# Designing a minibinder against a DUF5615 protein

The target is a DUF5615 domain-containing protein from Halobacteriales.

Target sequence: MERLSLLVDEHVPRVFTGALRSTGFDVTTAQERYGQESVDSSILDDCAETGTVVLTNDRDFVRMANERDHAGVVMYTDRRFRLDDPTNAAGALVEMNRYYSKDGMANTVEWLDNWR

Starting binder sequence: SEARPERVRELVDRLRELAKLKSKSEALEEVAKILEQVVSKEEAERYVEGLAKFVSPSEIVRAAKRTLVKLARDGDLPSSLQ

Predicted complex (target, then binder):
């Protein structure tokens, strides 16, 4: 099964993106792709075109996801996923990917906290 | 053999295609047909009744996907789907 393609925002620690890459996900950071002046709605639209899931702790992406087509938004709010246990967060995404293909993620908002 | 998550993923993909329907009533009917593959007809009717509160086919499909995935993770789907 193909791994999800992920765009991670600036709030995701490098150790977390490293864990995701080690698990086999195709990971791009928002800074790497768009720099620091990108607009969140443009990011979501661009990701929709490339089949890329947005991984974020910013609730504005959930609001925007309700208003437009997108390739998927995965929220995390648990500090343990971000700060304390990046391997556990990567494992949650692996489990989610067992149920959602790239196509299945289209217009889906999921919460990593529910996959622990 | 086929793992339960992989079968569920196929059904999620089918649900995704229903978001393109123009009619709420058609979306509810087609979602029911998919759910009947994994729960009893009576259970599928109850889930679809709960989905009728949503306004659009895309909202119905999003909720149906979450319902299906939750049922699979909770072990509420029949083992014949493994």

All structures and effects here are computed by comparing predicted complexes, and none is measured.

## Binder positions 72 and 73

Trial 1 makes the replacement R73D, which for predicted binding is a large step backward from the starting design. In binder helix 4, R73 lies against target Y99 and W115 and hydrogen-bonds to the N114 backbone. The variant has no reliable placement on the target, perhaps because a short, acidic aspartate can neither cover the rings nor donate that bond.

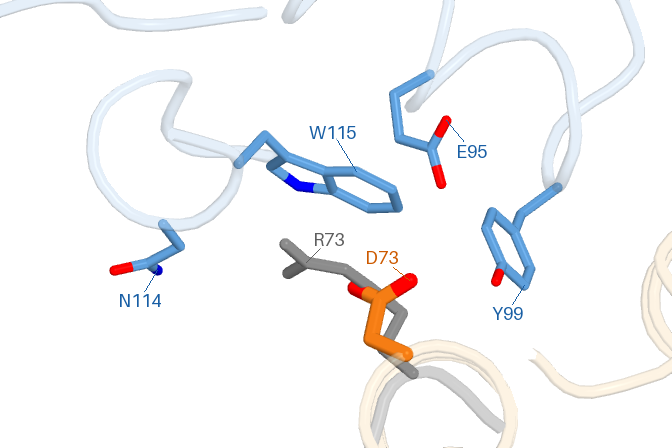
R73D overlaid on the earlier design's pose near target E95, Y99, N114 and W115, with the old side chain gray, the new one orange and target residues blue. Here and below, any dashes link polar atoms that lie close in one sampled model; only those that persist from model to model count as bonds in the text.

In trial 2, the A72L and R73Q variant is predicted to perform far worse than the starting design. Binder A72 and R73 both rest on target Y99, and with both replaced the complex is too uncertain to read. The two effects cannot be separated.

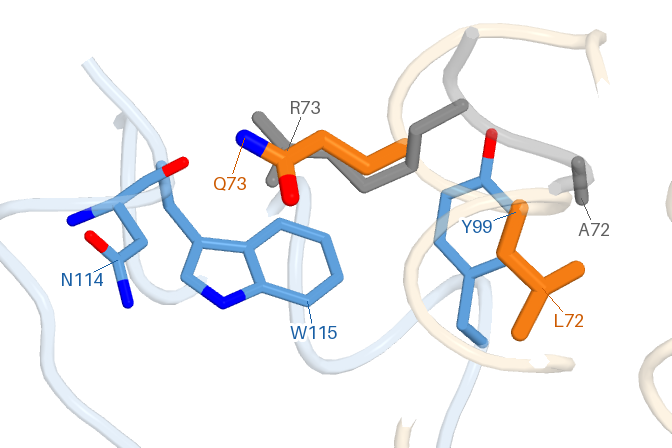
A72L and R73Q overlaid on the earlier design's pose, with target Y99, N114 and W115.

## The target strand and the start of helix 1

Trial 3 introduces R62Q and R66Q into helix 4, increasing predicted affinity. Binder R62 leans on target N107, and Q62 keeps that contact while adding a hydrogen bond to T108. R66 only grazes target Y100, whereas Q66 hydrogen-bonds to the V109 backbone. Glutamine's neutral amide both donates and accepts hydrogen bonds, which may suit this strand. Both replacements are carried forward.

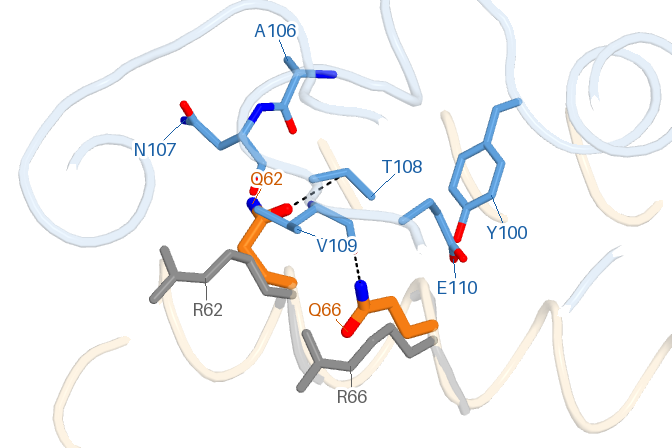
R62Q and R66Q beside target Y100 and A106 through E110.

Trial 4 combines P5A and S25E, and the pair is a keeper, with better predicted binding. In helix 1, A5 touches target R98 and Y99 just as proline does, and position 25 in helix 2 has no lasting target contact before or after. Elsewhere, the binder's S1 backbone gains a hydrogen bond to target R98. Binder Q62 trades its bond to T108 for packing there and a bond to the V109 backbone. The binder may settle differently, but neither replacement can be credited alone.

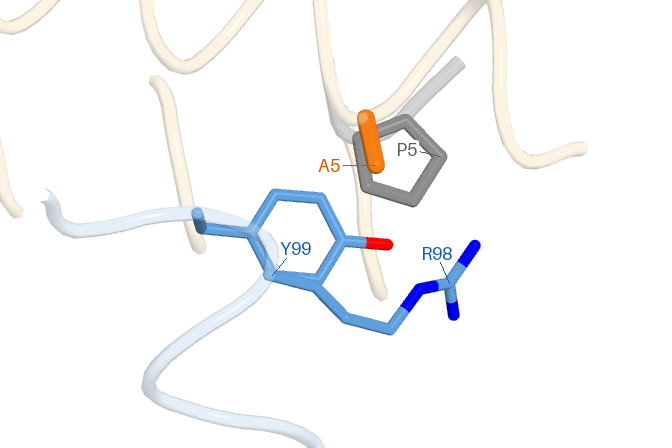
P5A next to target R98 and Y99.

Trial 5 builds Q62R on the best design so far, giving a weaker predicted binder. Q62 sits against target T108 and bonds to the V109 backbone, while arginine merely brushes target N66 and N107. The shorter amide appears to fit the strand better, so Q62 stays.

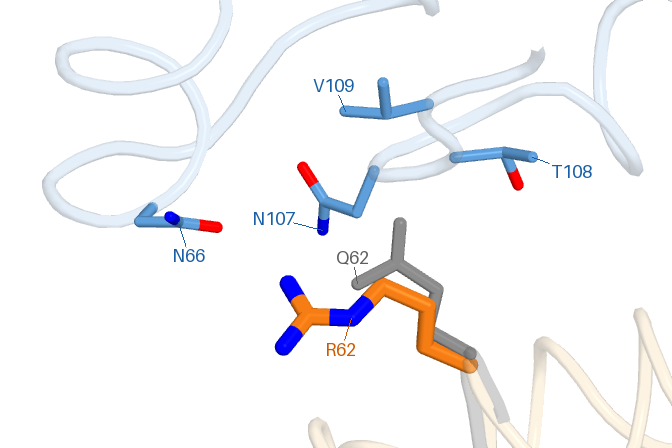
Q62R with target N66, N107, T108 and V109.

In trial 6, the joint effect of A5E and Q62R on predicted binding is negative. Binder E5 keeps alanine's contacts with target R98 and Y99 and adds a salt bridge to R98, but the S1 backbone bond to R98 disappears. R62 again gives up the strand contacts. The salt bridge does not rescue Q62R, and the value of A5E alone remains unknown.

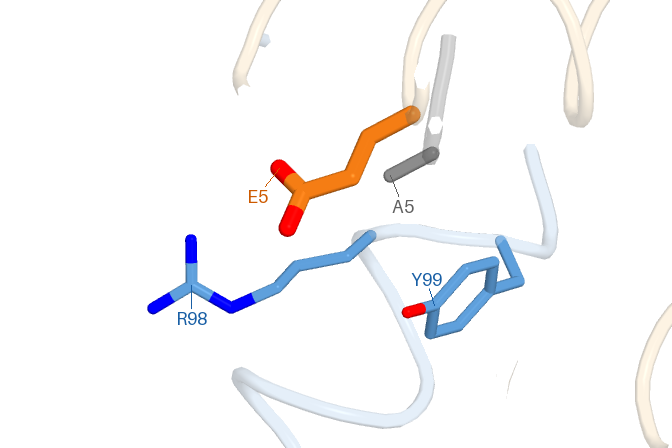
A5E beside target R98 and Y99.

Trial 7 tries Q66R, a step backward in predicted binding from the best design so far. The glutamine's bond to the target V109 backbone gives way to glancing contacts with Y100, V109 and E110. Binder Q62 also slips from T108 and V109 to N107. Restoring either arginine thus costs something, and the two glutamines may help hold each other on the strand.

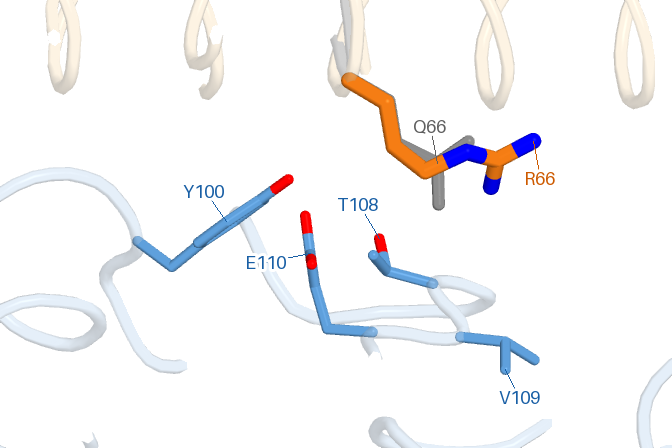
Q66R with target Y100, T108, V109 and E110.

## Binder position 69 and the aromatic patch

In trial 8, the V69P variant is predicted to perform far worse than the best design so far. Proline touches the same target rings as valine: Y99, Y100 and W115. However, binder Q62 loses its hold on T108 and V109, and R73 leaves Y99. Proline lacks the backbone NH that a helix needs, so distortion of helix 4 is a plausible cause.

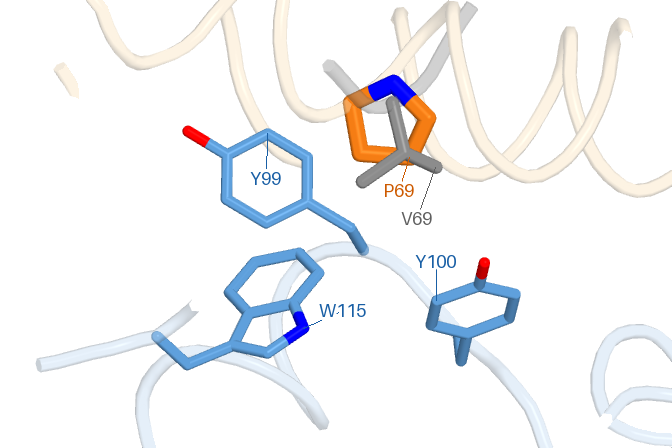
V69P against target Y99, Y100 and W115.

Trial 9 introduces V69F, which lowers predicted affinity. Phenylalanine meets the same three rings, and new contacts appear: binder K65 bonds to target Y100, R73 forms a salt bridge with E95, and R16 touches G104. Yet binder V12 leaves G104, and Q62 loses T108 and V109. The bulkier side chain probably shifts the binder at a cost these gains do not repay, so V69 stays.

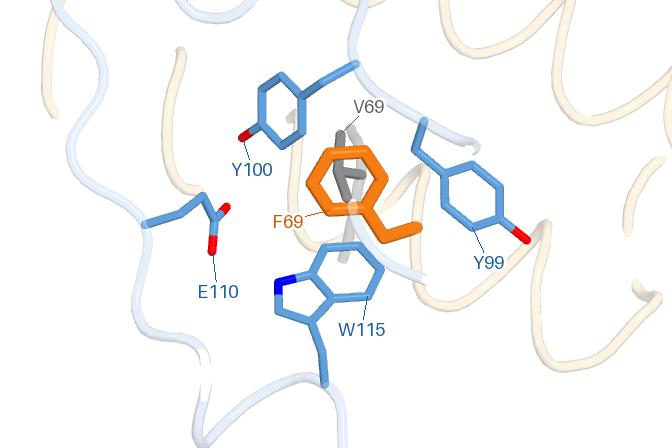
V69F among target Y99, Y100, E110 and W115.

## Helices 1 and 4 across the target face

Trial 10 pairs V12T with Q62K, and the variant is dropped, with much poorer predicted binding. In helix 1, V12 nestles against target Y100 and G104, whereas the similarly sized but polar threonine only skims Y99. Binder K62 touches target N107 in place of T108 and V109. Both sites lose contacts, so either could be responsible.

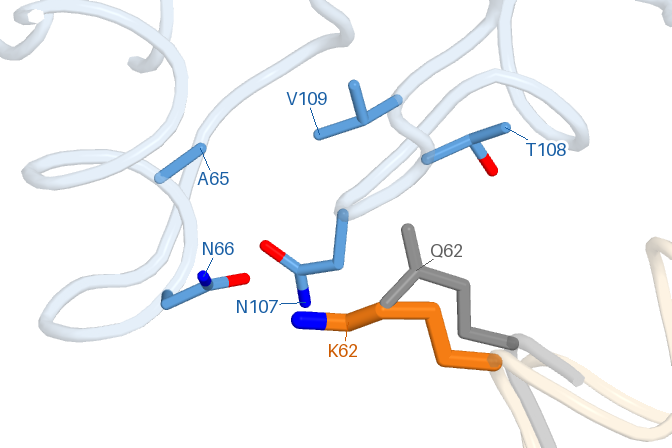
Q62K near target A65, N66, N107, T108 and V109.

Trial 11 builds R9K and A72K on the best design so far, making a far weaker predicted binder. R9 in helix 1 stretches across target M1, Y99, Y100 and S101 and hydrogen-bonds to the R98 backbone, while A72 touches Y99. No dependable arrangement emerges for the variant. Lysine keeps the charge at 9 but lacks arginine's flat bonding group, and at 72 it may crowd the ring.

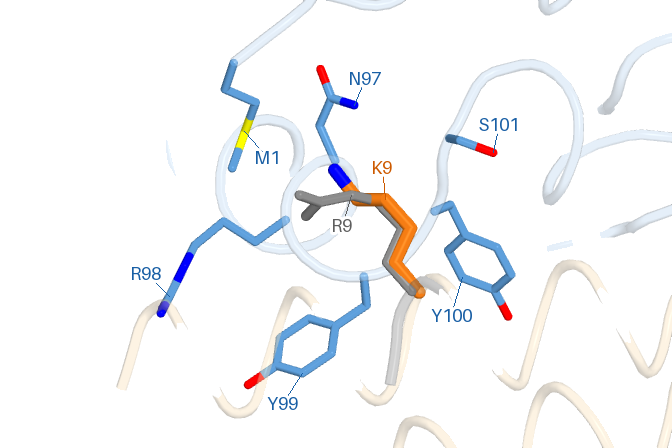
R9K with target M1 and N97 through S101.

In trial 12, the effect of R9E on predicted binding is strongly negative. Glutamate still touches target M1, Y99 and S101, but loses Y100 and the bond to the R98 backbone. Binder Q62 also lets go of the strand. This single replacement suggests that arginine's reach and hydrogen-bond donors help seat the whole binder.

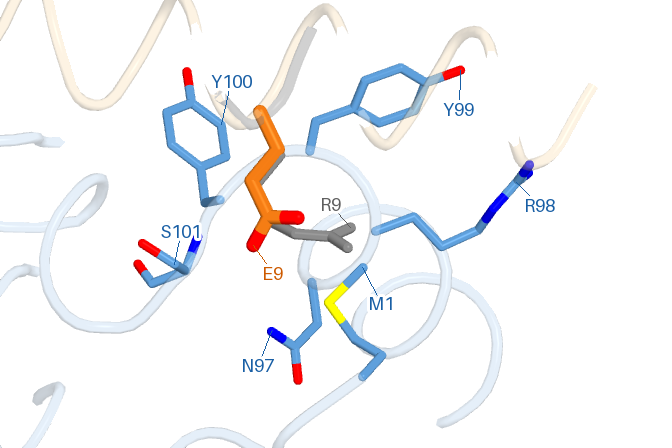
R9E with target M1 and N97 through S101.

Trial 13 makes A72G and R73M, together a step backward for predicted binding. Binder G72 exchanges alanine's packing on target Y99 for a backbone hydrogen bond to it. M73 still covers Y99 and W115, but cannot make arginine's bond to the N114 backbone. That lost bond or glycine's weak helix preference could account for the decline.

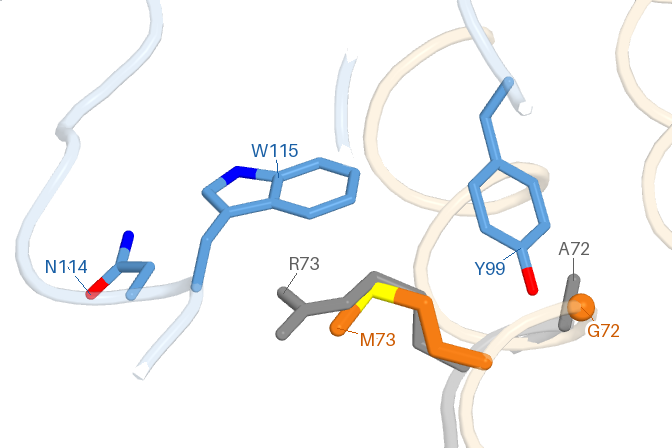
A72G and R73M beside target Y99, N114 and W115.

In trial 14, the variant with R73Q alone is predicted to perform far worse than the best design so far. Glutamine keeps only target W115, losing Y99 and the N114 bond, and a new bond from binder R9 to the target N97 backbone does not compensate. Considered alongside the milder loss in the methionine variant, this suggests that position 73 needs to cover both rings.

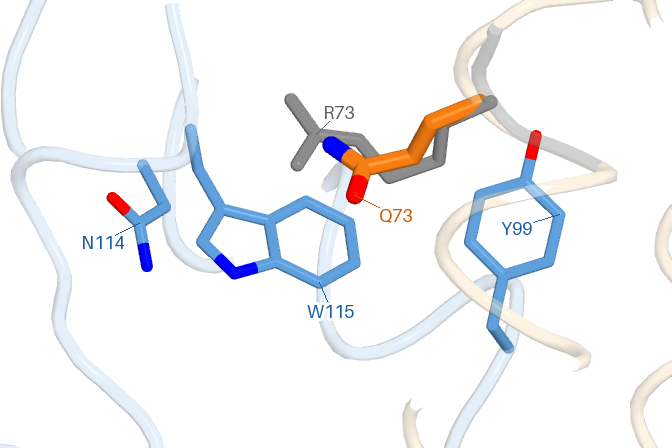
R73Q beside target Y99, N114 and W115.

Trial 15 introduces R9N and K65R, sharply reducing predicted affinity. In helix 4, K65 hydrogen-bonds to target T108 and the backbones of G104 and A106. The variant's position on the target is unresolved, so no new contacts can be read. Asparagine may be too short to stand in for R9, and arginine may fit lysine's site poorly, but neither is tested alone.

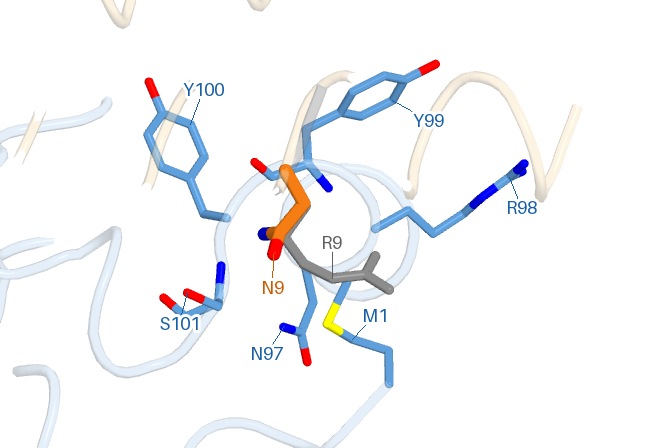
R9N with target M1 and N97 through S101.

Trial 16 tries R16A, a keeper with better predicted binding. In helix 1, R16 lies against target D103 and A106 and bonds to the D103 backbone, while alanine makes only faint contact with D103 and G104. The contacts do not explain the gain, though alanine favors helices and has no long side chain to immobilize.

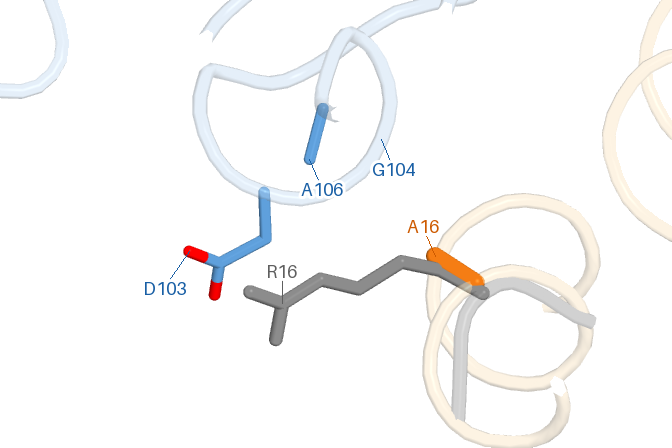
R16A near target D103, G104 and A106.

Trial 17 builds R9H and A72T on the best design so far, now carrying A16, and gives a much weaker predicted binder. H9 retains arginine's packing partners and also touches target R98, but its hydrogen bond goes to the backbone of S101 instead of R98. Binder T72 still rests on target Y99. The moved bond or threonine's branched shape may matter, but such similar contacts leave the size of the loss unexplained.

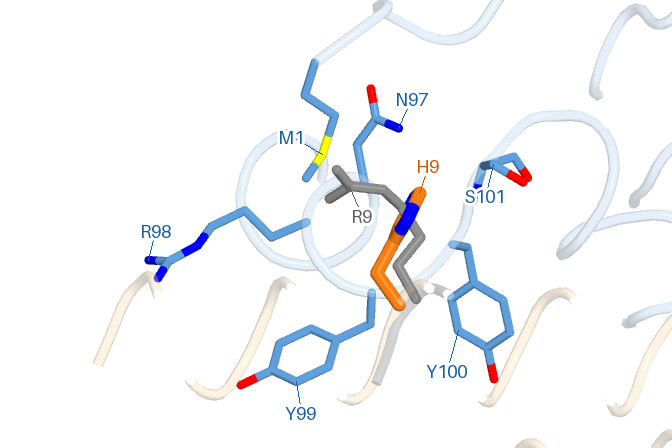
R9H with target M1 and N97 through S101.

## What the target asks of a binder

The best design overall comes from trial 16. It carries P5A, R16A, S25E, R62Q and R66Q, and is predicted to bind far better than the start, with a confidently modelled interface.

Final binder sequence: SEARAERVRELVDRLAELAKLKSKEEALEEVAKILEQVVSKEEAERYVEGLAKFVSPSEIVQAAKQTLVKLARDGDLPSSLQ

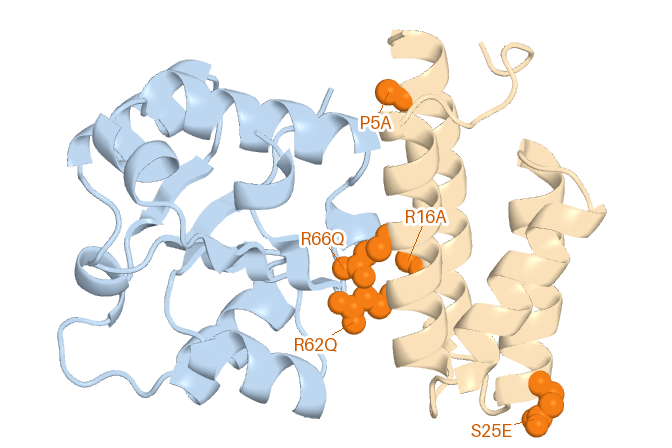
The whole final complex, with the target pale blue, the binder pale orange and side chains that differ from the start as orange spheres.

The predictions favor compact nonpolar side chains around target Y99, Y100 and W115, supplied by binder A5, V8, V12, V69 and A72. Of these, only V69 is tested alone, and it beats both proline and phenylalanine. They also favor arginine at binder positions 9 and 73, where it lies along the rings and reaches the target backbone at R98 and N114, respectively. Every variant that replaces either arginine fares worse.

Along target N107 to V109, the predictions favor neutral glutamines at binder positions 62 and 66. Binder D13 and K65 supply further hydrogen bonds to the neighboring target loop and strand, although their individual worth is untested. At binder position 16, alanine is preferred to arginine.

The changes to avoid, by these predictions, are shorter or acidic side chains at 9 and 73, proline or a bulky ring at 69, and arginine at 62 or 66. An added salt bridge or hydrogen bond is no guarantee of a gain when established contacts slip elsewhere.